Q: A phenylalanine sits in a loop of the target, a response regulator receiver protein from Desulfococcus, and a nanobody design is modelled against the surface around it. These are the sequences.

Target, possibly a single domain of the protein: MVNPSPAPIELLLVDDEADFVSVLSKRLEKRGIRVTACLSGSDAVQEFLKKDFDVILLDLKMEFMDGIEVLKVVKETKPHIPVFMITGHGSVEEAQLGVDCGAVECLPKPYEIQDLLQKIQEAVSSRKESIHG

Starting nanobody: QVQLAESGGGLVQAGGSLRLSCAASGRTSNLKEMGWFRQAPGKERDFVAGIIVALGYTYYADSVKGRFTITRDNYKNTLYLQMDSLKPEDTAVYYCKGVLQGPNPYEREDVWGQGTLVTVSS

Predicted structure:
């Protein structure tokens, strides 16, 4: 990124793997994104109800409150926030369920960081454009 | 230093109802989340229902939605699972689980009850 946006993108990252969260958060922050990280679905719900985010990256499979359930809460309360599901488990049915429940896309682990950044930028821009008036 | 004790399991006919209880004791103020899991013979333990303690928000596995209701009595520190319209496939050992804030902000401590057997006959 040659010029970051005037305001940093606020991103919520939800995944129960602490090392993955730590590494991805640092990579995104290096590129000017402000990351709030949660290691569980229940913590994520509490965070997004307290403050606004421009985008959510959400692990599909977690114990207790899994990614599909978190997605449903987001779409019930703040439906315009784009949500990307991420998965290393490869369940086609659950990936499709995520999209059917309103996720923008389900992305694999491992990821290409430049591709992820492009998808984040496009989703944030598309949210802005869907507000007509 | 939280202990969980389940009760209320038993034998019931299909279409019947049971109410499971999970009494929490000890330093229960640290509980962040509670829920029910079940394990059928030869199967892995599956999520049934959960509650976010601070919010009172409840959520369910699709297989039990509309039939099971999770509630929590904050005064008694007791979690309940009301199971209605029971089916033979609901037969399992039901476990109560609690999640506590660990010593570090990113650490969580799991506590499990001993389990209570629910058998649903056709």
């Amino acid at each position: 990124m040659v010029n970051p946006s005037p305001a940093p993108i606020e991103l919520l990252l939800v995944d129960d793997e602490a090392d993955f969260v730590s590494v991805l958060s640092k990579r995104l922050e290096k590129r000017g994104i402000r990351v709030t990280a949660c290691l569980s679905g229940s913590d994520a719900v509490q965070e997004f109800l307290k403050k606004d985010f421009d985008v959510i990256l959400l692990d599909l499979k977690m114990e207790f409150m899994d990614g599909i359930e978190v997605l449903k809460v987001v779409k019930e309360t703040k439906p315009h926030i784009p949500v990307f599901m991420i998965t290393g488990h490869g369940s086609v049915e659950e990936a499709q369920l995520g999209v059917d429940c309103g996720a923008v896309e389900c992305l694999p682990k491992p990821y290409e960081i430049q591709d992820l950044l492009q998808k984040i930028q496009e989703a944030v821009s598309s949210r802005k454009e869907s507000i007509h008036g | 230093q939280v202990q969980l004790a389940e009760s209320g399991g038993g034998l019931v006919q299909a279409g019947g109802s049971l109410r499971l209880s999970c009494a929490a004791s000890g330093r229960t103020s640290n509980l962040k989340e509670m829920g029910w899991f079940r394990q059928a013979p030869g199967k892995e333990r599956d999520f049934v229902a959960g509650i976010i303690v601070a919010l009172g928000y409840t959520y369910y596995a699709d297989s039990v939605k509309g039939r099971f209701t999770i509630t929590r009595d904050n005064y008694k520190n007791t979690l309940y699972l009301q199971m209605d319209s029971l089916k033979p496939e609901d037969t399992a050992v039901y476990y109560c689980k609690g999640v506590l804030q660990g010593p570090n902000p990113y650490e969580r401590e799991d506590v499990w009850g001993q389990g209570t057997l629910v058998t649903v006959s056709s």

How does the nanobody meet that phenylalanine?

A: It is the target's Phe64, and the binder surrounds it with Glu33, Phe37, Phe47, Tyr59, Lys97 and Val99, while CDR2 also reaches onto neighbouring helices. Numbering runs sequentially along each chain and follows no antibody scheme. All structures and outcomes here are computed, and none is measured.

Q: Take the starting design as the baseline. What does the substitution D110S do in CDR3?

A: Predicted affinity rises. The binder's Asp110 lies close to the target's Glu63, whereas serine makes no steady contact, so the likely benefit is relief from repulsion between negative charges. The candidate comes out ahead even though binder Lys32 loses its salt bridge to target Asp43 and binder Tyr106 leaves target Leu39. D110S joins the baseline.

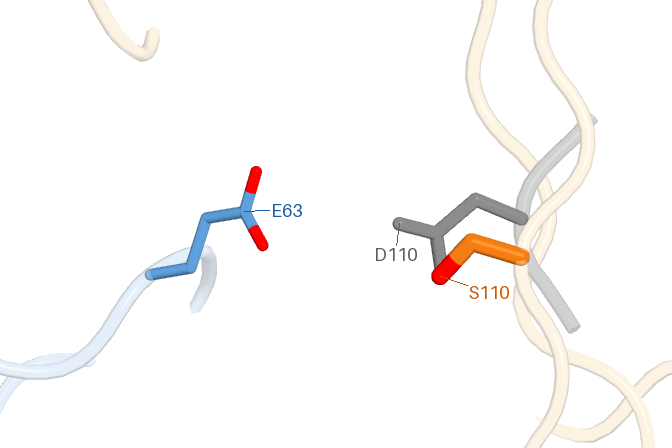
D110S is shown with target Glu63, with the old side chain in gray, the new one in orange and the target in blue. In every panel, a dashed line is a polar contact in that particular model; a bond that most other predictions lack is treated as absent in the text.

Q: What about V99A, also in CDR3?

A: Predicted affinity is essentially unchanged. Alanine rests against the target's Phe64 as valine does, and binder Tyr106 regains its contact with target Leu39. Valine's extra methyl groups seem dispensable here, but removing them brings no clear gain, so the baseline keeps Val99.

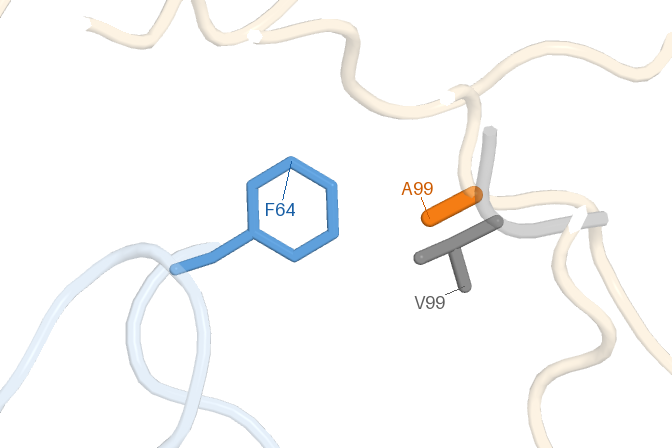
V99A is shown beside target Phe64.

Q: How does Y59G fare in CDR2?

A: The predicted effect is strongly negative. The binder's Tyr59 lies against Phe64, Met65 and Glu69 of the target, and with glycine the complex has no reliable modelled arrangement. Removing the ring probably takes away a broad packing surface, and glycine may also loosen the backbone.

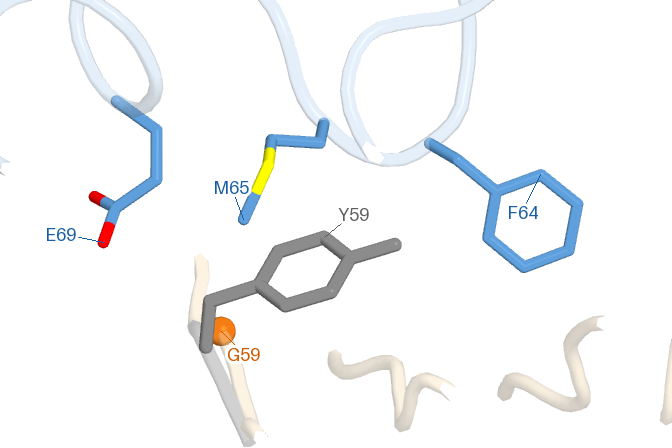
Y59G is laid onto the earlier design's pose, with target Phe64, Met65 and Glu69.

Q: And R108K, in CDR3?

A: Predicted affinity is lower. Arginine and lysine both form a salt bridge with the target's Asp43, so the contacts do not explain the drop. Arginine's flat guanidinium group may fit this surface better than lysine's compact amine. Arg108 stays.

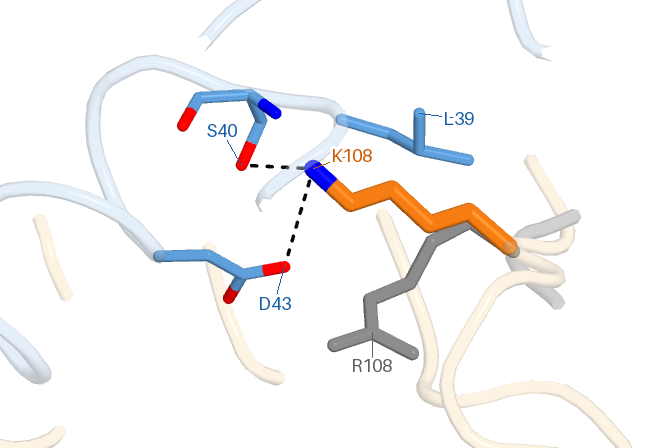
R108K is shown with target Leu39, Ser40 and Asp43.

Q: What happens with G102V in the same loop?

A: This candidate has higher predicted affinity. Neither glycine nor valine makes steady contact with the target, but the target's Asp43 changes partners, losing binder Arg108 and regaining its salt bridge with binder Lys32. Valine allows fewer backbone shapes than glycine, so it may act indirectly by reshaping CDR3. The baseline now carries D110S/G102V.

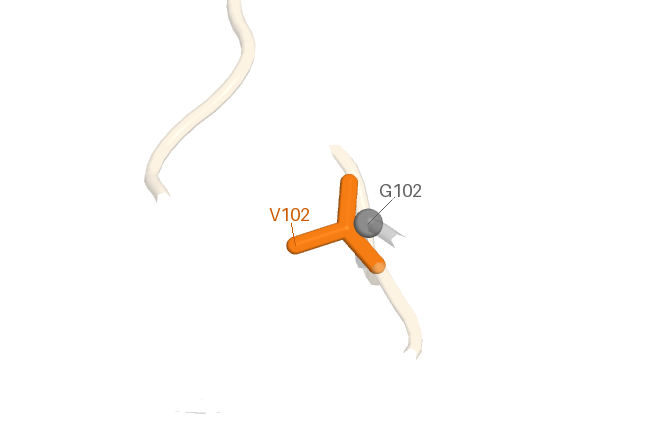
G102V is shown with no target residue close enough to be drawn.

Q: On that baseline, what does R108Q do?

A: The predicted effect is about neutral. The binder's Arg108 now leans on the target's Leu39, and glutamine does the same. With the salt bridge to target Asp43 already gone, a long, uncharged polar side chain apparently serves about as well. The baseline retains arginine.

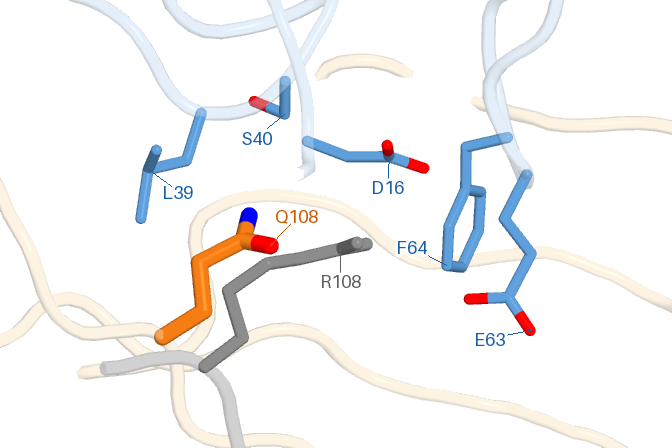
R108Q is shown with target Asp16, Leu39, Ser40, Glu63 and Phe64.

Q: Back in CDR2, how does Y57I turn out?

A: Predicted affinity falls sharply. The binder's Tyr57 packs against the target's Met65 and Val73 and hydrogen-bonds to its Glu69. Isoleucine loses all of this and only grazes target Val45. It is hydrophobic, but it seems too short to cover the same patch, and it has no group that can bond to a carboxylate.

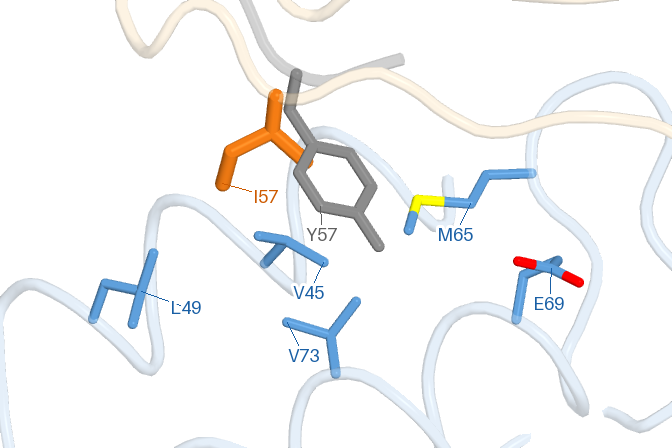
Y57I is shown with target Val45, Leu49, Met65, Glu69 and Val73.

Q: What about nearby L55R?

A: Predicted affinity is much lower. Leucine rests on the target's Gln46, and arginine keeps that contact while also reaching target Leu49, so lost contacts are not the explanation. One possibility is the cost of placing a charged, flexible side chain against a partly hydrophobic helix face with no salt bridge in return. Touching more of the target need not improve a design.

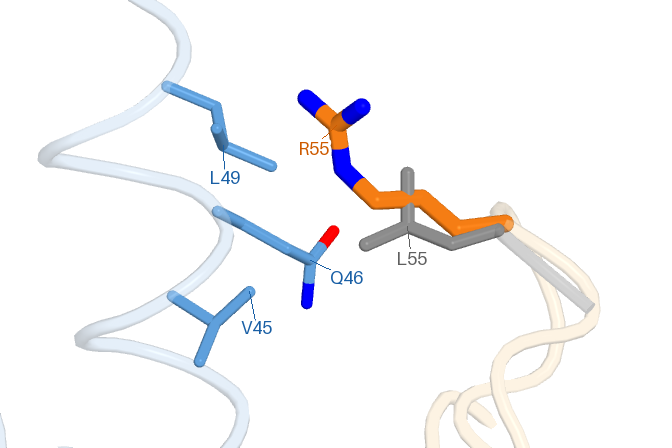
L55R is shown with target Val45, Gln46 and Leu49.

Q: How does R108L compare with the baseline?

A: Its predicted effect is negative. Leucine contacts the target's Leu39 just as arginine does, so the contacts leave the reason open. Glutamine is tolerated here, while leucine is not, and lysine falls short on the earlier baseline. That pattern may reflect a preference for a flat polar end group, which arginine and glutamine share.

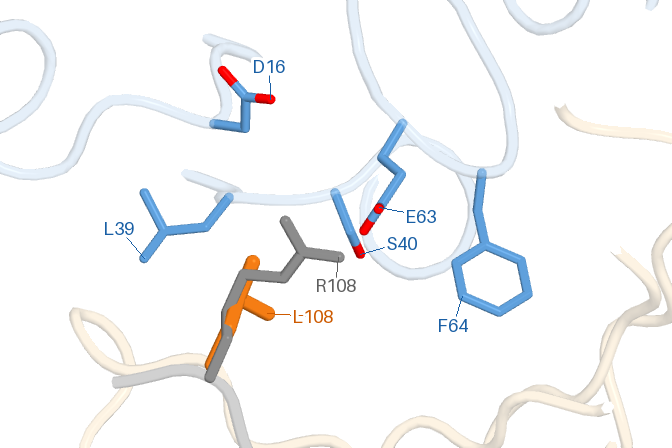
R108L is shown with target Asp16, Leu39, Ser40, Glu63 and Phe64.

Q: In CDR1, what comes of E33L?

A: Predicted affinity falls steeply. The binder's Glu33 hydrogen-bonds to the target's Ser42 and packs against both that serine and Phe64. With leucine, the prediction gives no trustworthy placement of the nanobody. Glutamate plausibly suits this spot because its carbon stem can lie by the ring while its tip accepts a hydrogen bond, which leucine cannot do.

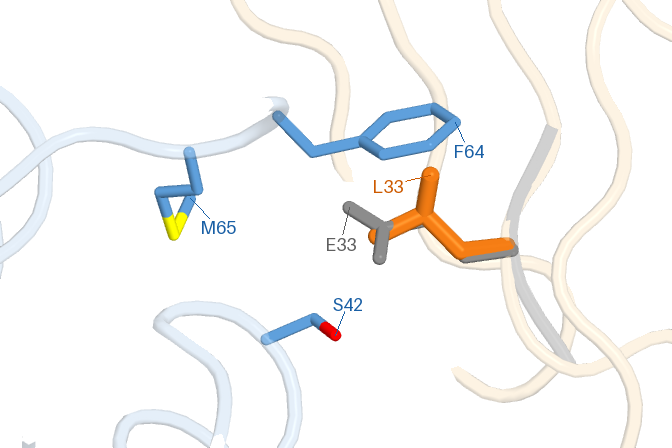
E33L is laid onto the earlier design's pose, with target Ser42, Phe64 and Met65.

Q: What does Y57F do?

A: Predicted affinity is lower than the baseline's. Phenylalanine preserves the packing on the target's Met65 and Val73 but lacks the hydroxyl that bonds to its Glu69. The loss is smaller than with isoleucine, which suggests that the ring and the hydrogen bond each contribute. Tyr57 remains.

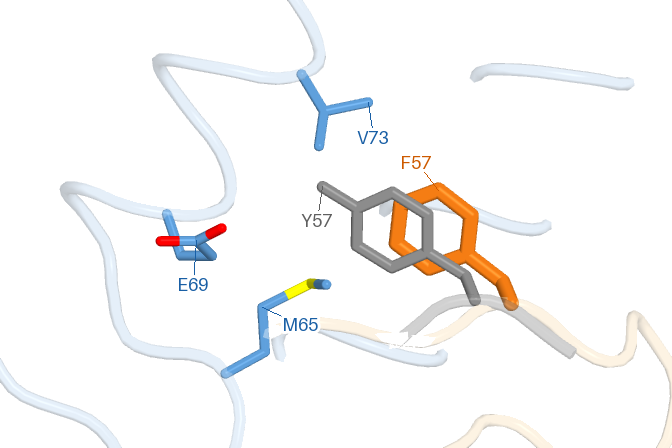
Y57F is shown with target Met65, Glu69 and Val73.

Q: And I52L, a swap between isomers in CDR2?

A: The predicted effect is large and negative. In the baseline, Ile52 fits against the target's Ser42, Val45 and Gln46. Leucine keeps Ser42 and Val45 but trades Gln46 for Met65. Binder Leu55 also comes off target Gln46, while binder Tyr59 gains a hydrogen bond to the backbone of target Met65. Moving the side chain's branch point appears to shift how CDR2 sits on the helix, and the new bond does not make up for it.

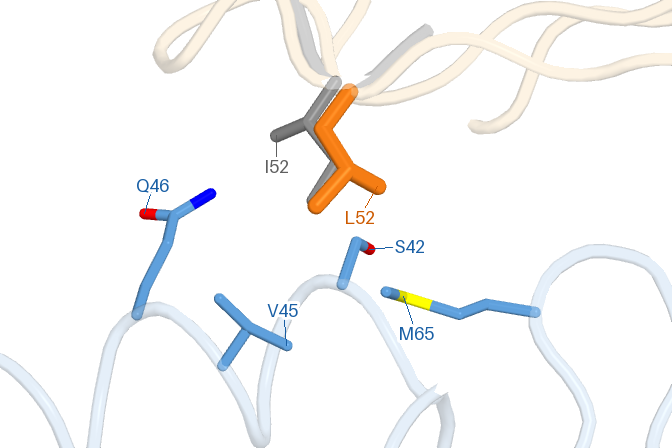
I52L is shown with target Ser42, Val45, Gln46 and Met65.

Q: What is the outcome for Y59D?

A: Predicted affinity is far lower. Tyrosine's packing against the target's Phe64, Met65 and Glu69 gives way to a complex with no dependable binding geometry. Aspartate is too small to replace the ring, and it would probably bring a negative charge close to Glu69 as well.

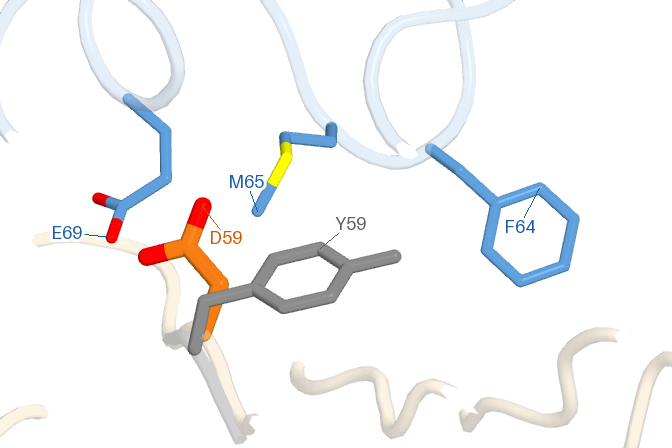
Y59D is laid onto the earlier design's pose, with target Phe64, Met65 and Glu69.

Q: How does the candidate with I52T do?

A: Its predicted affinity falls a long way. In place of isoleucine's fit against the target's Ser42, Val45 and Gln46, there is no convincing docked structure. Threonine branches at the same carbon but is shorter and polar. Together with the leucine result, this suggests that the site needs isoleucine's shape and its hydrophobic bulk at once.

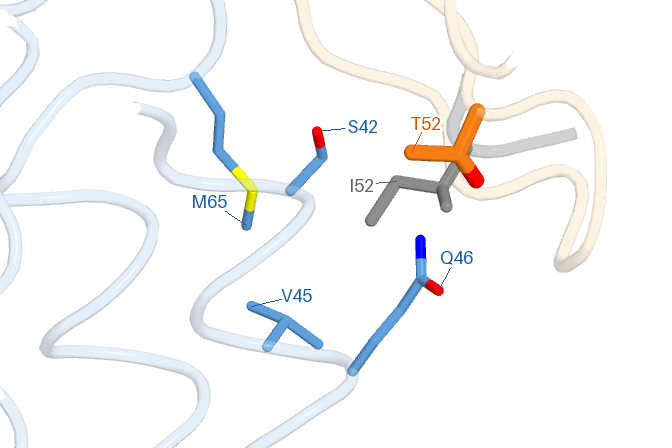
I52T is shown with target Ser42, Val45, Gln46 and Met65.

Q: What about Y59F?

A: Predicted affinity falls. Phenylalanine touches the same target residues as tyrosine, namely Phe64, Met65 and Glu69, so the contacts do not reveal what the hydroxyl adds. The ring alone does preserve a modelled interface, and the penalty is milder than with glycine or aspartate.

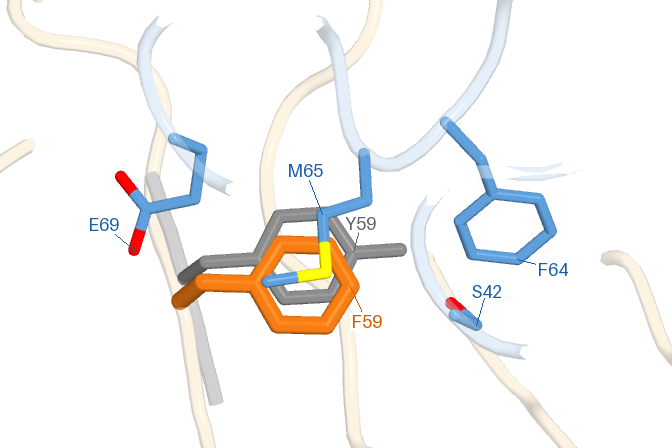
Y59F is shown with target Ser42, Phe64, Met65 and Glu69.

Q: And Y59Q?

A: The predicted effect is heavily negative. Tyrosine's contacts with the target's Phe64, Met65 and Glu69 are again replaced by an uncertain pose. Glutamine is uncharged and can form hydrogen bonds, so polarity alone seems insufficient. Across the variants at this position, the aromatic ring looks like the main requirement, with the hydroxyl adding something further.

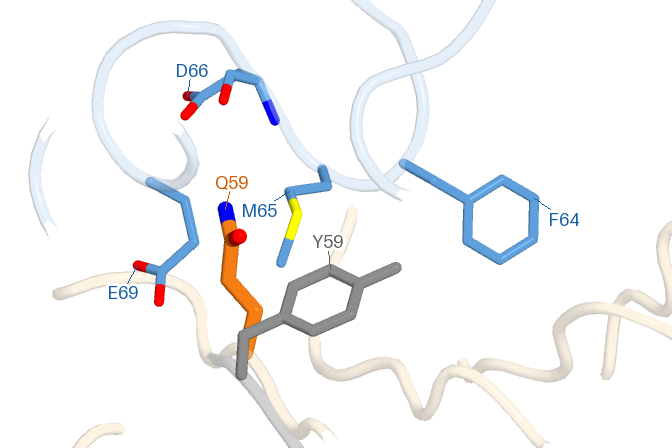
Y59Q is laid onto the earlier design's pose, with target Phe64, Met65, Asp66 and Glu69.

Q: What does V99A do on the D110S/G102V baseline?

A: This time predicted affinity rises. Alanine still contacts the target's Phe64, and binder Arg108 gains a hydrogen bond to the backbone of target Asp16. The same substitution is about neutral without G102V, so its value appears to depend on the rest of CDR3. Perhaps the smaller side chain lets the altered loop settle more closely. V99A is carried forward.

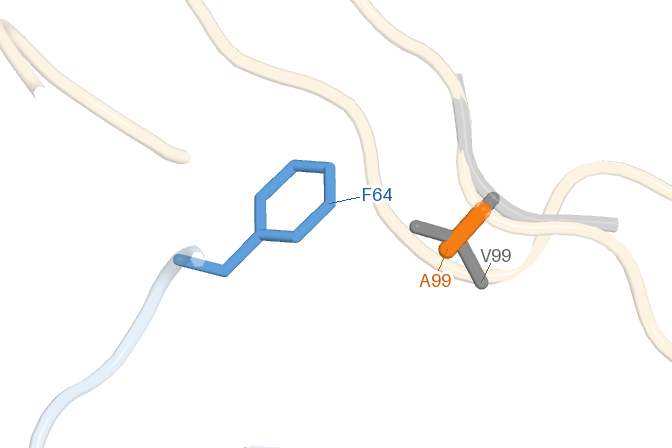
V99A is shown beside target Phe64.

Q: Which design is best overall?

A: The one with V99A/G102V/D110S, all in CDR3. Its predicted affinity is much higher than the starting design's, although the modelled interface is only moderately confident.

Its sequence is: QVQLAESGGGLVQAGGSLRLSCAASGRTSNLKEMGWFRQAPGKERDFVAGIIVALGYTYYADSVKGRFTITRDNYKNTLYLQMDSLKPEDTAVYYCKGALQVPNPYERESVWGQGTLVTVSS

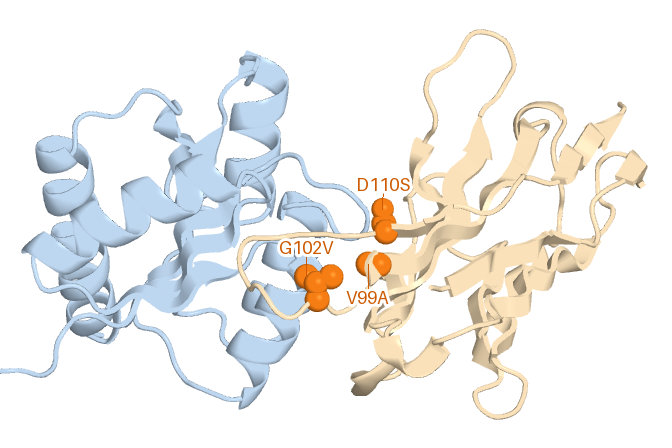
The whole final complex is shown with the target in pale blue, the binder in pale orange and the side chains that differ from the start as orange spheres.

Q: What does this target want from a binder?

A: The predictions favor enclosing the target's Phe64 and gripping the helices beside it. On the binder, that means tyrosine at 59 against target Phe64, Met65 and Glu69, and tyrosine at 57 to cover Met65 and Val73 and bond to Glu69. Isoleucine at 52 and leucine at 55 suit the helix bearing target Val45 and Gln46, and glutamate at 33 supplies the hydrogen bond to target Ser42. Binder Phe37 and Phe47 also line Phe64, and binder Lys32 and Lys97 pair with target Asp43 and Glu63, though no candidate tests these positions.

In CDR3, the predictions favor neutral serine at 110, valine at 102 and, alongside that valine, a small alanine at 99. Position 108 suits arginine, with glutamine comparable where it is tried. They disfavor a negative charge near the target's Glu63, loss of the ring or hydroxyl from either CDR2 tyrosine at the interface, a reshaped or polar side chain at 52, arginine at 55, leucine at 33, and leucine or lysine at 108.